# A nanobody against a bacterial 1,4-alpha-glucan branching enzyme

An arginine, set in a loop directly after two aspartates, was the most distinctive residue of the site studied here. It belonged to the target, a bacterial 1,4-alpha-glucan branching enzyme, possibly represented by a single domain. The binder was a 122-residue nanobody. All structures and outcomes below were computed, and no affinity was measured.

Target sequence: MSETQSTRDHETIRAWAEERDGRPAKIETSGEGGILRIDFRDPDDRMTVIEWEEFFEIFDESDLDFLYQEKTEDGGTSRFNKFVSAS

Starting nanobody: EVQLQASGGGLVQAGGSLRLSCAASGSLSRNAVMAWYRQSPGKERELVAKSVRGVTSYADSVKGRFTISNDAAKNTVDLQMNSLKPEDTAVYYCNAFLDTDDPDGEGWEDVWGQGTQVTVSS

Modelled complex:
Amino acid sequence: MSETQSTRDHETIRAWAEERDGRPAKIETSGEGGILRIDFRDPDDRMTVIEWEEFFEIFDESDLDFLYQEKTEDGGTSRFNKFVSAS
Amino acid sequence: EVQLQASGGGLVQAGGSLRLSCAASGSLSRNAVMAWYRQSPGKERELVAKSVRGVTSYADSVKGRFTISNDAAKNTVDLQMNSLKPEDTAVYYCNAFLDTDDPDGEGWEDVWGQGTQVTVSS
């Protein structure tokens, strides 16, 4: 099984995503903020690509952890990621 | 795994109403984006309405006539369609855009239901 790791470190998240051609994105909800995603393909009409600065503001204000894997079961580069509430 | 089943389509005269229902089998996270799309012959599929965490939005062509609503207890997403026009004739599809635990995935995925035909006669 690939090992799932957890982090709140902004540079770790950015580096992981950018190495995999991922871009910071959100799904719009009411008010400020949104539901965070890493976008690995062209944006669709449900997601908005944003700057990393806004991404991490939402991440910190939402008190999230970033779960990720480095490698797939077959040893390739993993794009698995998930945002979970810390509390 | 989540599966979606749309129902409620049919034939109705212009000015009439229909209610479509999308039943989900499996757990939906509260952050799932639920949507209805439609496709007319020879056209691309278009977004009609979406709902995420209680926030709704609509295509301009249906604003004021269609209402999307969620029933968490029944695990359904409904589309109430009022004041129907012949231009609303299409196959309607429900869609969920949700987190995935697939280790070979990208953290999220689309799930599509089977279509349900809506035909509005003049």

Residues were numbered sequentially along each chain, without an antibody numbering scheme. The arginine was target R46, and the basic residues R37, R41, R79 and K82 shared the site with it. The nanobody's CDR3 faced these, while CDR1 and CDR2 lay against target I27, T29, S30 and I35. Each mutant carried one swap in the binder and was compared with the incumbent, the best design up to that point.

## 1. W108→F

Against the incumbent, the CDR3 swap W108→F likely lost on binding, and by a wide margin. The tryptophan had rested against target R37, R41 and M47 and hydrogen-bonded to the backbone of I38. With phenylalanine, the nanobody could not be placed reliably. The smaller ring offers less surface and no hydrogen-bond donor, so it presumably filled this space poorly. The swap was discarded.

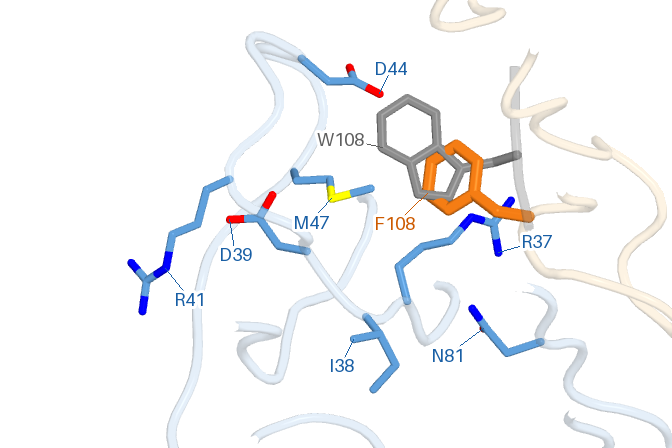
W108→F among target R37, I38, R41 and M47, with the old side chain in gray, the new one in orange and target residues in blue. Dashes in these pictures mark polar contacts in a single prediction; a bond that most other predictions lack is treated as absent in the text.

## 2. G107→F

The G107→F swap, also in CDR3, was predicted to hurt binding severely. The glycine had only grazed target R79 and N81, yet the mutant yielded no trustworthy complex and was dropped. There may have been no room for a ring, or the loop may have needed a backbone shape that glycine adopts more easily than other residues.

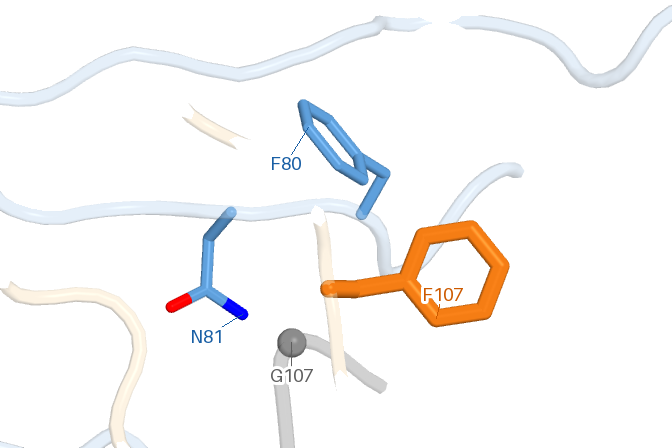
G107→F near target F80 and N81, with the mutant laid onto the earlier design's pose.

## 3. D104→E

With D104→E in CDR3, predicted binding remained about level with the incumbent's. The aspartate had brushed target T72, whereas the longer glutamate came close to the like charge of target E73. Binder G105 meanwhile gained a backbone-to-backbone hydrogen bond with target F80. Repulsion and bond may have cancelled, or neither mattered much. The incumbent stood.

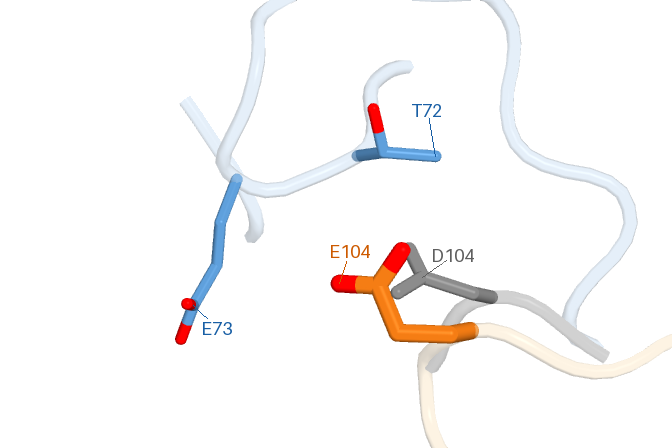
D104→E beside target T72 and E73.

## 4. E106→S

Set against the incumbent, E106→S likely lost on binding. This CDR3 glutamate had formed salt bridges with target R41 and R79 and lain against F40 and R79. Serine kept the F40 contact and a backbone hydrogen bond to target N81, but, being short and neutral, could not pair with the arginines.

Elsewhere, binder L47 gained contact with target D45, binder K50 met R46 and hydrogen-bonded to its backbone, and binder W108 lost its bond to target I38. The missing charge was the simplest explanation for the decline, and the mutant was rejected.

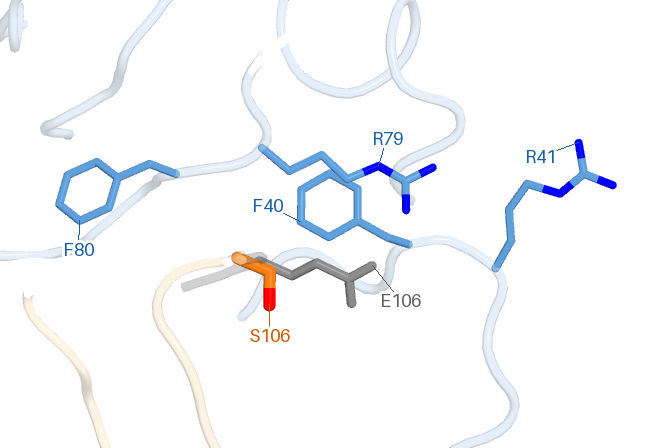
E106→S with target F40, R41, R79 and F80.

## 5. D101→S

The D101→S swap in CDR3 hurt predicted binding. The aspartate had made a salt bridge with target K82, and with serine in its place no dependable binding arrangement emerged. That ion pair had probably helped to hold the loop in position, a job for which a hydroxyl is a weak substitute. The aspartate was retained.

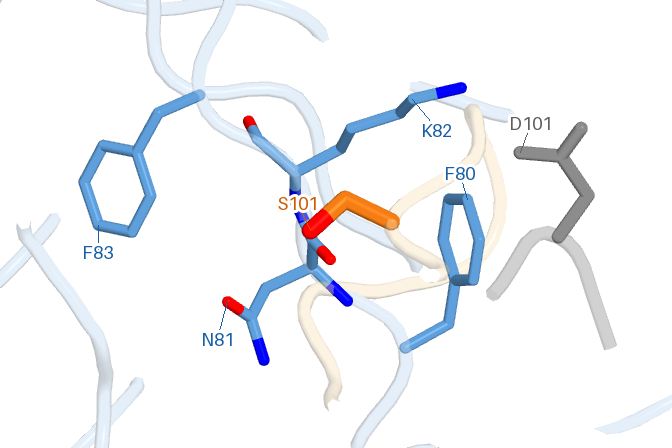
D101→S near target N81 and K82, with the mutant superimposed on the earlier design's pose.

## 6. G105→T

With G105→T in CDR3, predicted binding improved over the incumbent's. Like the glycine, threonine made only glancing contact with target R79 and F80. Binder L47 came against target D45, and binder K50 settled against R46 and bonded to its backbone. Binder E106 lost its packing and salt bridge with target R79, and binder W108 its hydrogen bond to target I38.

The same shifts at L47, K50 and W108 had appeared in mutant 4, so they could not readily explain the gain. Threonine, which restricts the backbone more than glycine, may instead have steadied the loop. This mutant became the incumbent.

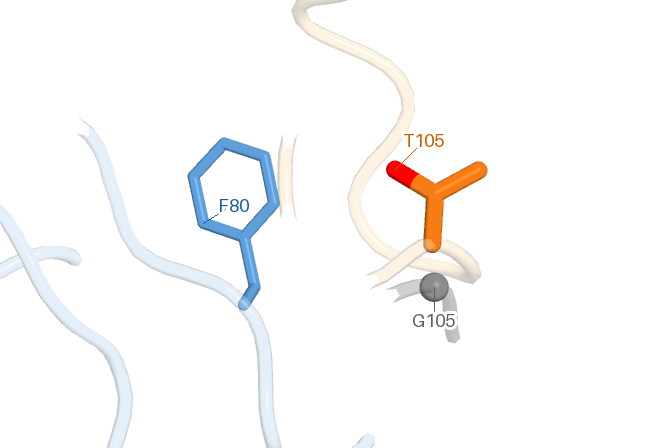
G105→T next to target F80.

## 7. E106→S

Against the new incumbent, which carried T105, E106→S likely lost on binding. Serine preserved the contact with target F40 and the backbone bond to N81, and added packing against R79. It gave up the salt bridge to target R41, however, and binder T100 lost its backbone hydrogen bond to target K82. The R41 bridge had disappeared in both backgrounds, which suggested that it was the glutamate's main contribution. E106 stayed.

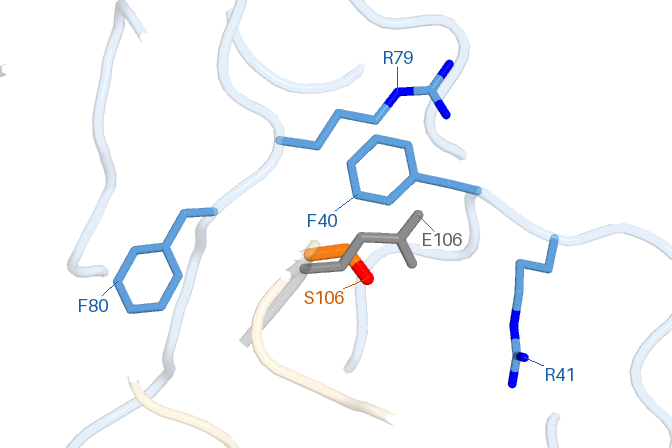
E106→S in the T105 background, with target F40, R41, R79 and F80.

## 8. F97→L

The F97→L swap in CDR3 was predicted to help binding. Phenylalanine had leaned on target R46 and M47, while leucine touched only R46. In the framework, binder Y37 gained hydrogen bonds to target D45 and R46. A smaller, still nonpolar side chain plausibly let the arginine's loop sit closer to the body of the nanobody. The mutant, with both L97 and T105, took over as incumbent.

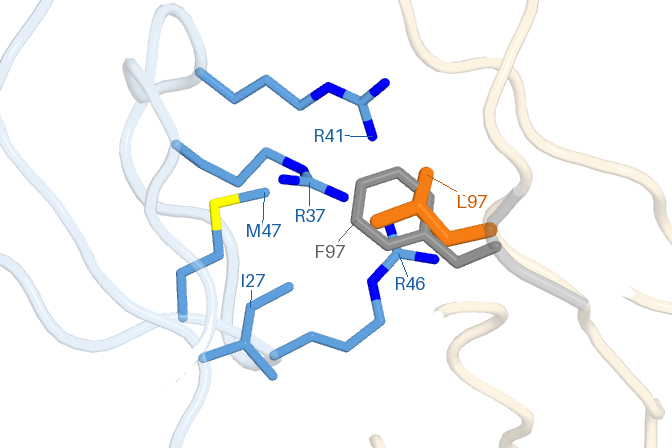
F97→L among target I27, R37, R41, R46 and M47.

## 9. N31→Y

With N31→Y in CDR1, predicted binding deteriorated relative to the incumbent. Asparagine had nestled against target I35, but tyrosine found no lasting partner, and binder K50 ceased to pack against target R46. Although an aromatic ring can pair well with isoleucine, this one was perhaps too large for the position and disturbed the fit. It was not kept.

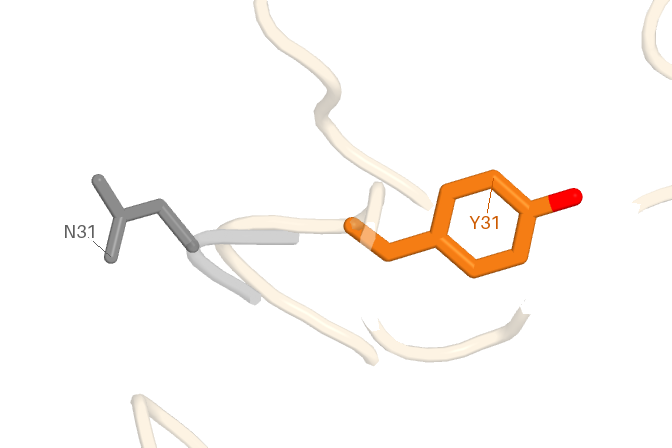
N31→Y, with the old binder laid onto the new pose and no target residue near enough to draw.

## 10. L98→I

Against the incumbent, L98→I likely tied on binding. Neither residue at this CDR3 position touched the target consistently. The two are equal in size and similarly nonpolar, so exchanging them away from the contact surface presumably changed little. Leucine remained.

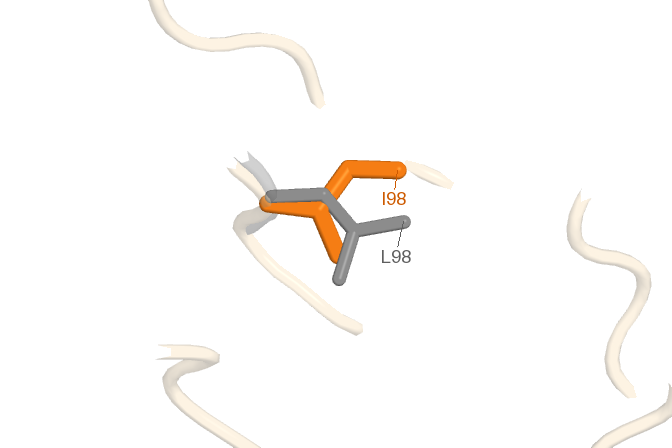
L98→I, with no target residue within drawing range.

## 11. T100→V

The T100→V swap in CDR3 was neutral for predicted binding. Both residues hydrogen-bonded to target K82 through their backbone. Valine has nearly the shape of threonine, with a methyl in place of the hydroxyl, so the tie implied that the hydroxyl contributed little. The incumbent was unchanged.

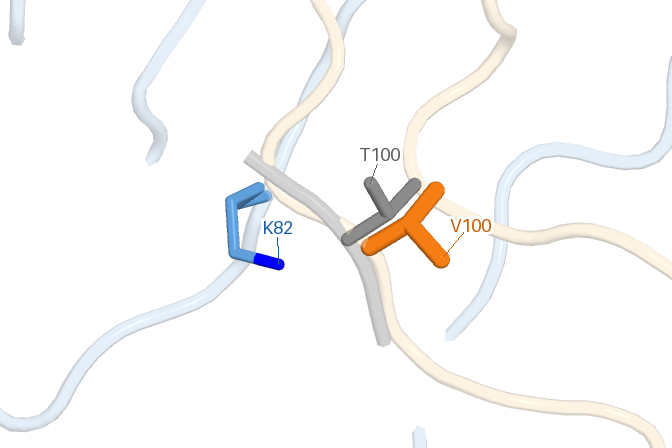
T100→V alongside target K82.

## 12. D104→R

With D104→R in CDR3, predicted binding improved on the incumbent's. Neither side chain held a persistent contact with the target in this background, so direct contacts did not explain the result. Longer-range electrostatics offered a tentative reason: glutamate, which kept the negative charge, had tied and had approached target E73, a neighbour that would suit a positive charge better. R104 joined L97 and T105 in the new incumbent.

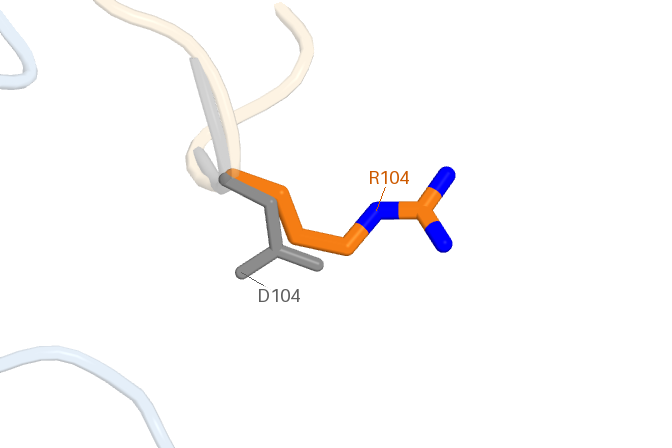
D104→R, with no target residue close enough to be shown.

## 13. D110→Y

Compared with the incumbent, D110→Y likely lost on binding. This CDR3 aspartate had formed salt bridges with target R41 and R46. Tyrosine instead lay against target D44 and R46 and hydrogen-bonded to D44. Binder V33 also gained a backbone hydrogen bond to R46, and binder A35 came into contact with it. These additions apparently did not make up for removing a carboxylate from between the arginines, and the swap was rejected.

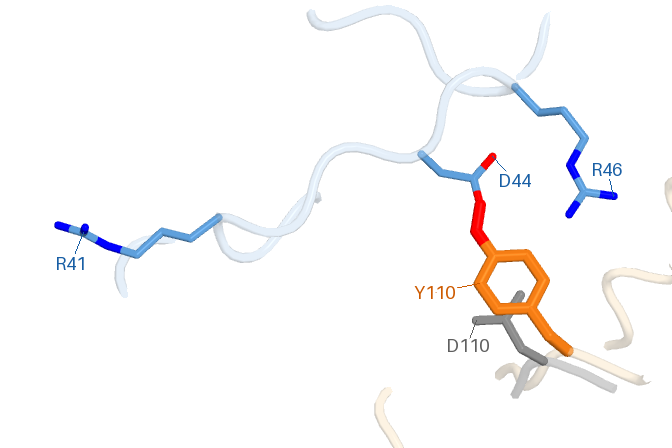
D110→Y with target R41, D44 and R46.

## 14. N95→L

The N95→L swap, at the base of CDR3, was predicted to hurt binding. The asparagine had hydrogen-bonded to target R46. Leucine, of similar size, merely pressed against the arginine, and binder Y37 lost its own bond to R46 as well. An enclosed guanidinium group needs hydrogen-bond acceptors in place of water, and leucine probably left it short of them. N95 was kept.

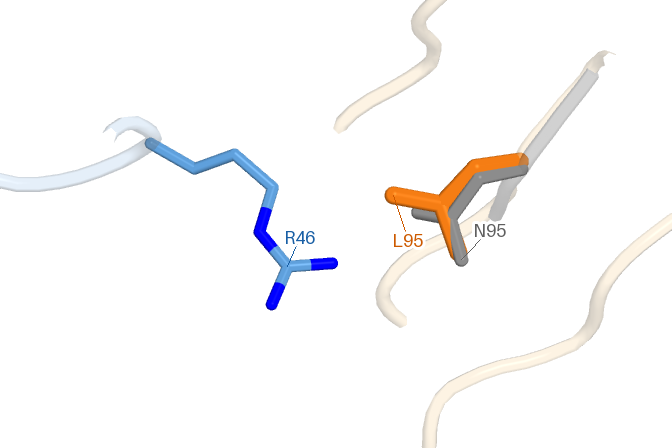
N95→L against target R46.

## 15. K50→D

With K50→D in CDR2, predicted binding fell below the incumbent's. Lysine had run alongside target R46 and hydrogen-bonded to its backbone. Aspartate scarcely reached that residue, although binder R53 gained a backbone hydrogen bond to target S30. An acid might seem the natural partner for an arginine, but what counted here was apparently lysine's length and its ability to donate a hydrogen bond. The incumbent stood.

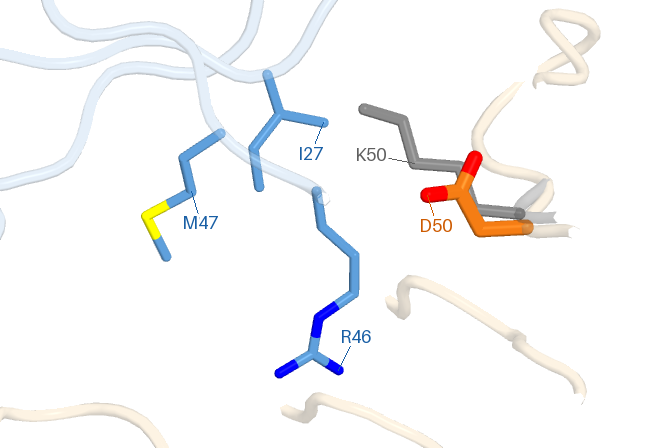
K50→D near target I27, R46 and M47.

## 16. L97→E

Against the incumbent, L97→E in CDR3 likely lost heavily on binding. Glutamate kept leucine's contact with target R46 and gained a salt bridge with target R37. It also sat close to the negative charge of target D44, and binder E106 lost its bridge to target R41. Repulsion, together with the cost of burying a charge where phenylalanine and leucine had both fitted, probably outweighed the new ion pair. Leucine stayed.

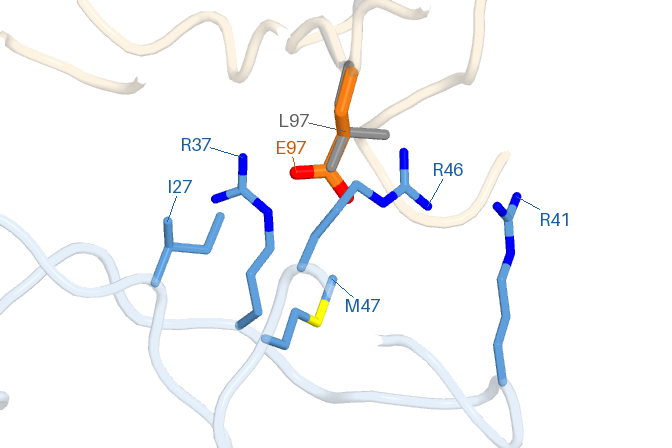
L97→E among target I27, R37, R41, R46 and M47.

## 17. D102→N

The D102→N swap in CDR3 was predicted to be neutral for binding. Aspartate and asparagine alike only skimmed target F80. Unlike its neighbour D101, this acid had no salt bridge to lose, which probably made its charge dispensable. The swap was not carried forward.

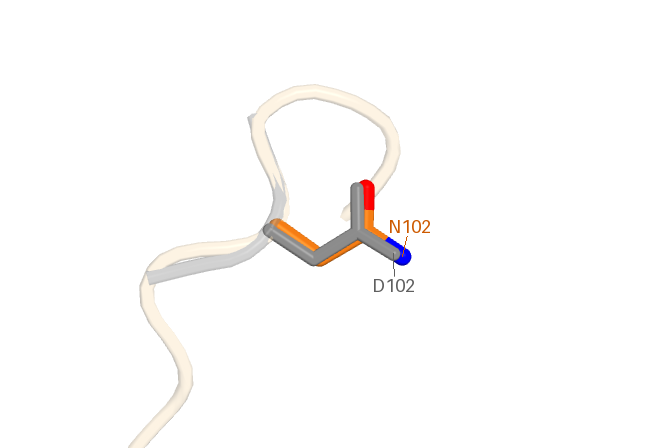
D102→N, with no target residue near enough to appear.

## The final design and what the target favored

The best design overall was mutant 12, which carried F97→L, D104→R and G105→T. It was predicted to bind far better than the starting nanobody, although confidence in its modelled interface was only moderate.

Final nanobody: EVQLQASGGGLVQAGGSLRLSCAASGSLSRNAVMAWYRQSPGKERELVAKSVRGVTSYADSVKGRFTISNDAAKNTVDLQMNSLKPEDTAVYYCNALLDTDDPRTEGWEDVWGQGTQVTVSS

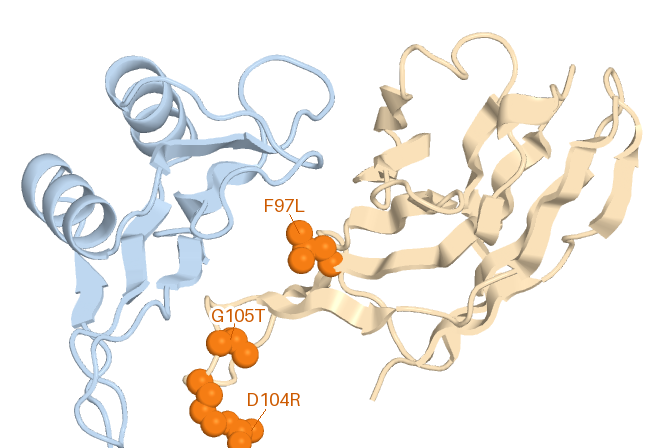
The whole final complex, with the target in pale blue, the binder in pale orange and the side chains that differ from the start as orange spheres.

Above all, the predictions favored a mixed polar and nonpolar cradle for target R46. Binder Y37 and N95 supplied hydrogen bonds, K50 reached the arginine's backbone, D110 paired with its charge, and V33, L47 and L97 packed around it. Position 97 did best with a medium-sized nonpolar side chain.

They also favored acids placed against the target's basic residues: binder D101 with K82, E106 with R41, and D110 with R41 and R46. Binder D99 paired with target R37 but was never varied. The rest of CDR3 fared best with tryptophan at 108, against target R37 and M47, and glycine at 107. Threonine at 105 and arginine at 104 were preferred for reasons the contacts left open, while 98, 100 and 102 tolerated conservative swaps. In CDR1, the compact N31 suited target I35.

The predictions weighed against large aromatic rings at binder positions 31, 107 and 110, a smaller ring at 108, leucine in place of the polar N95, and the loss of salt-bridging acids. They also weighed against new acids at 50 and 97: even on this arginine-rich site, a carboxylate appeared useful only where it could reach a positive partner without displacing a better contact.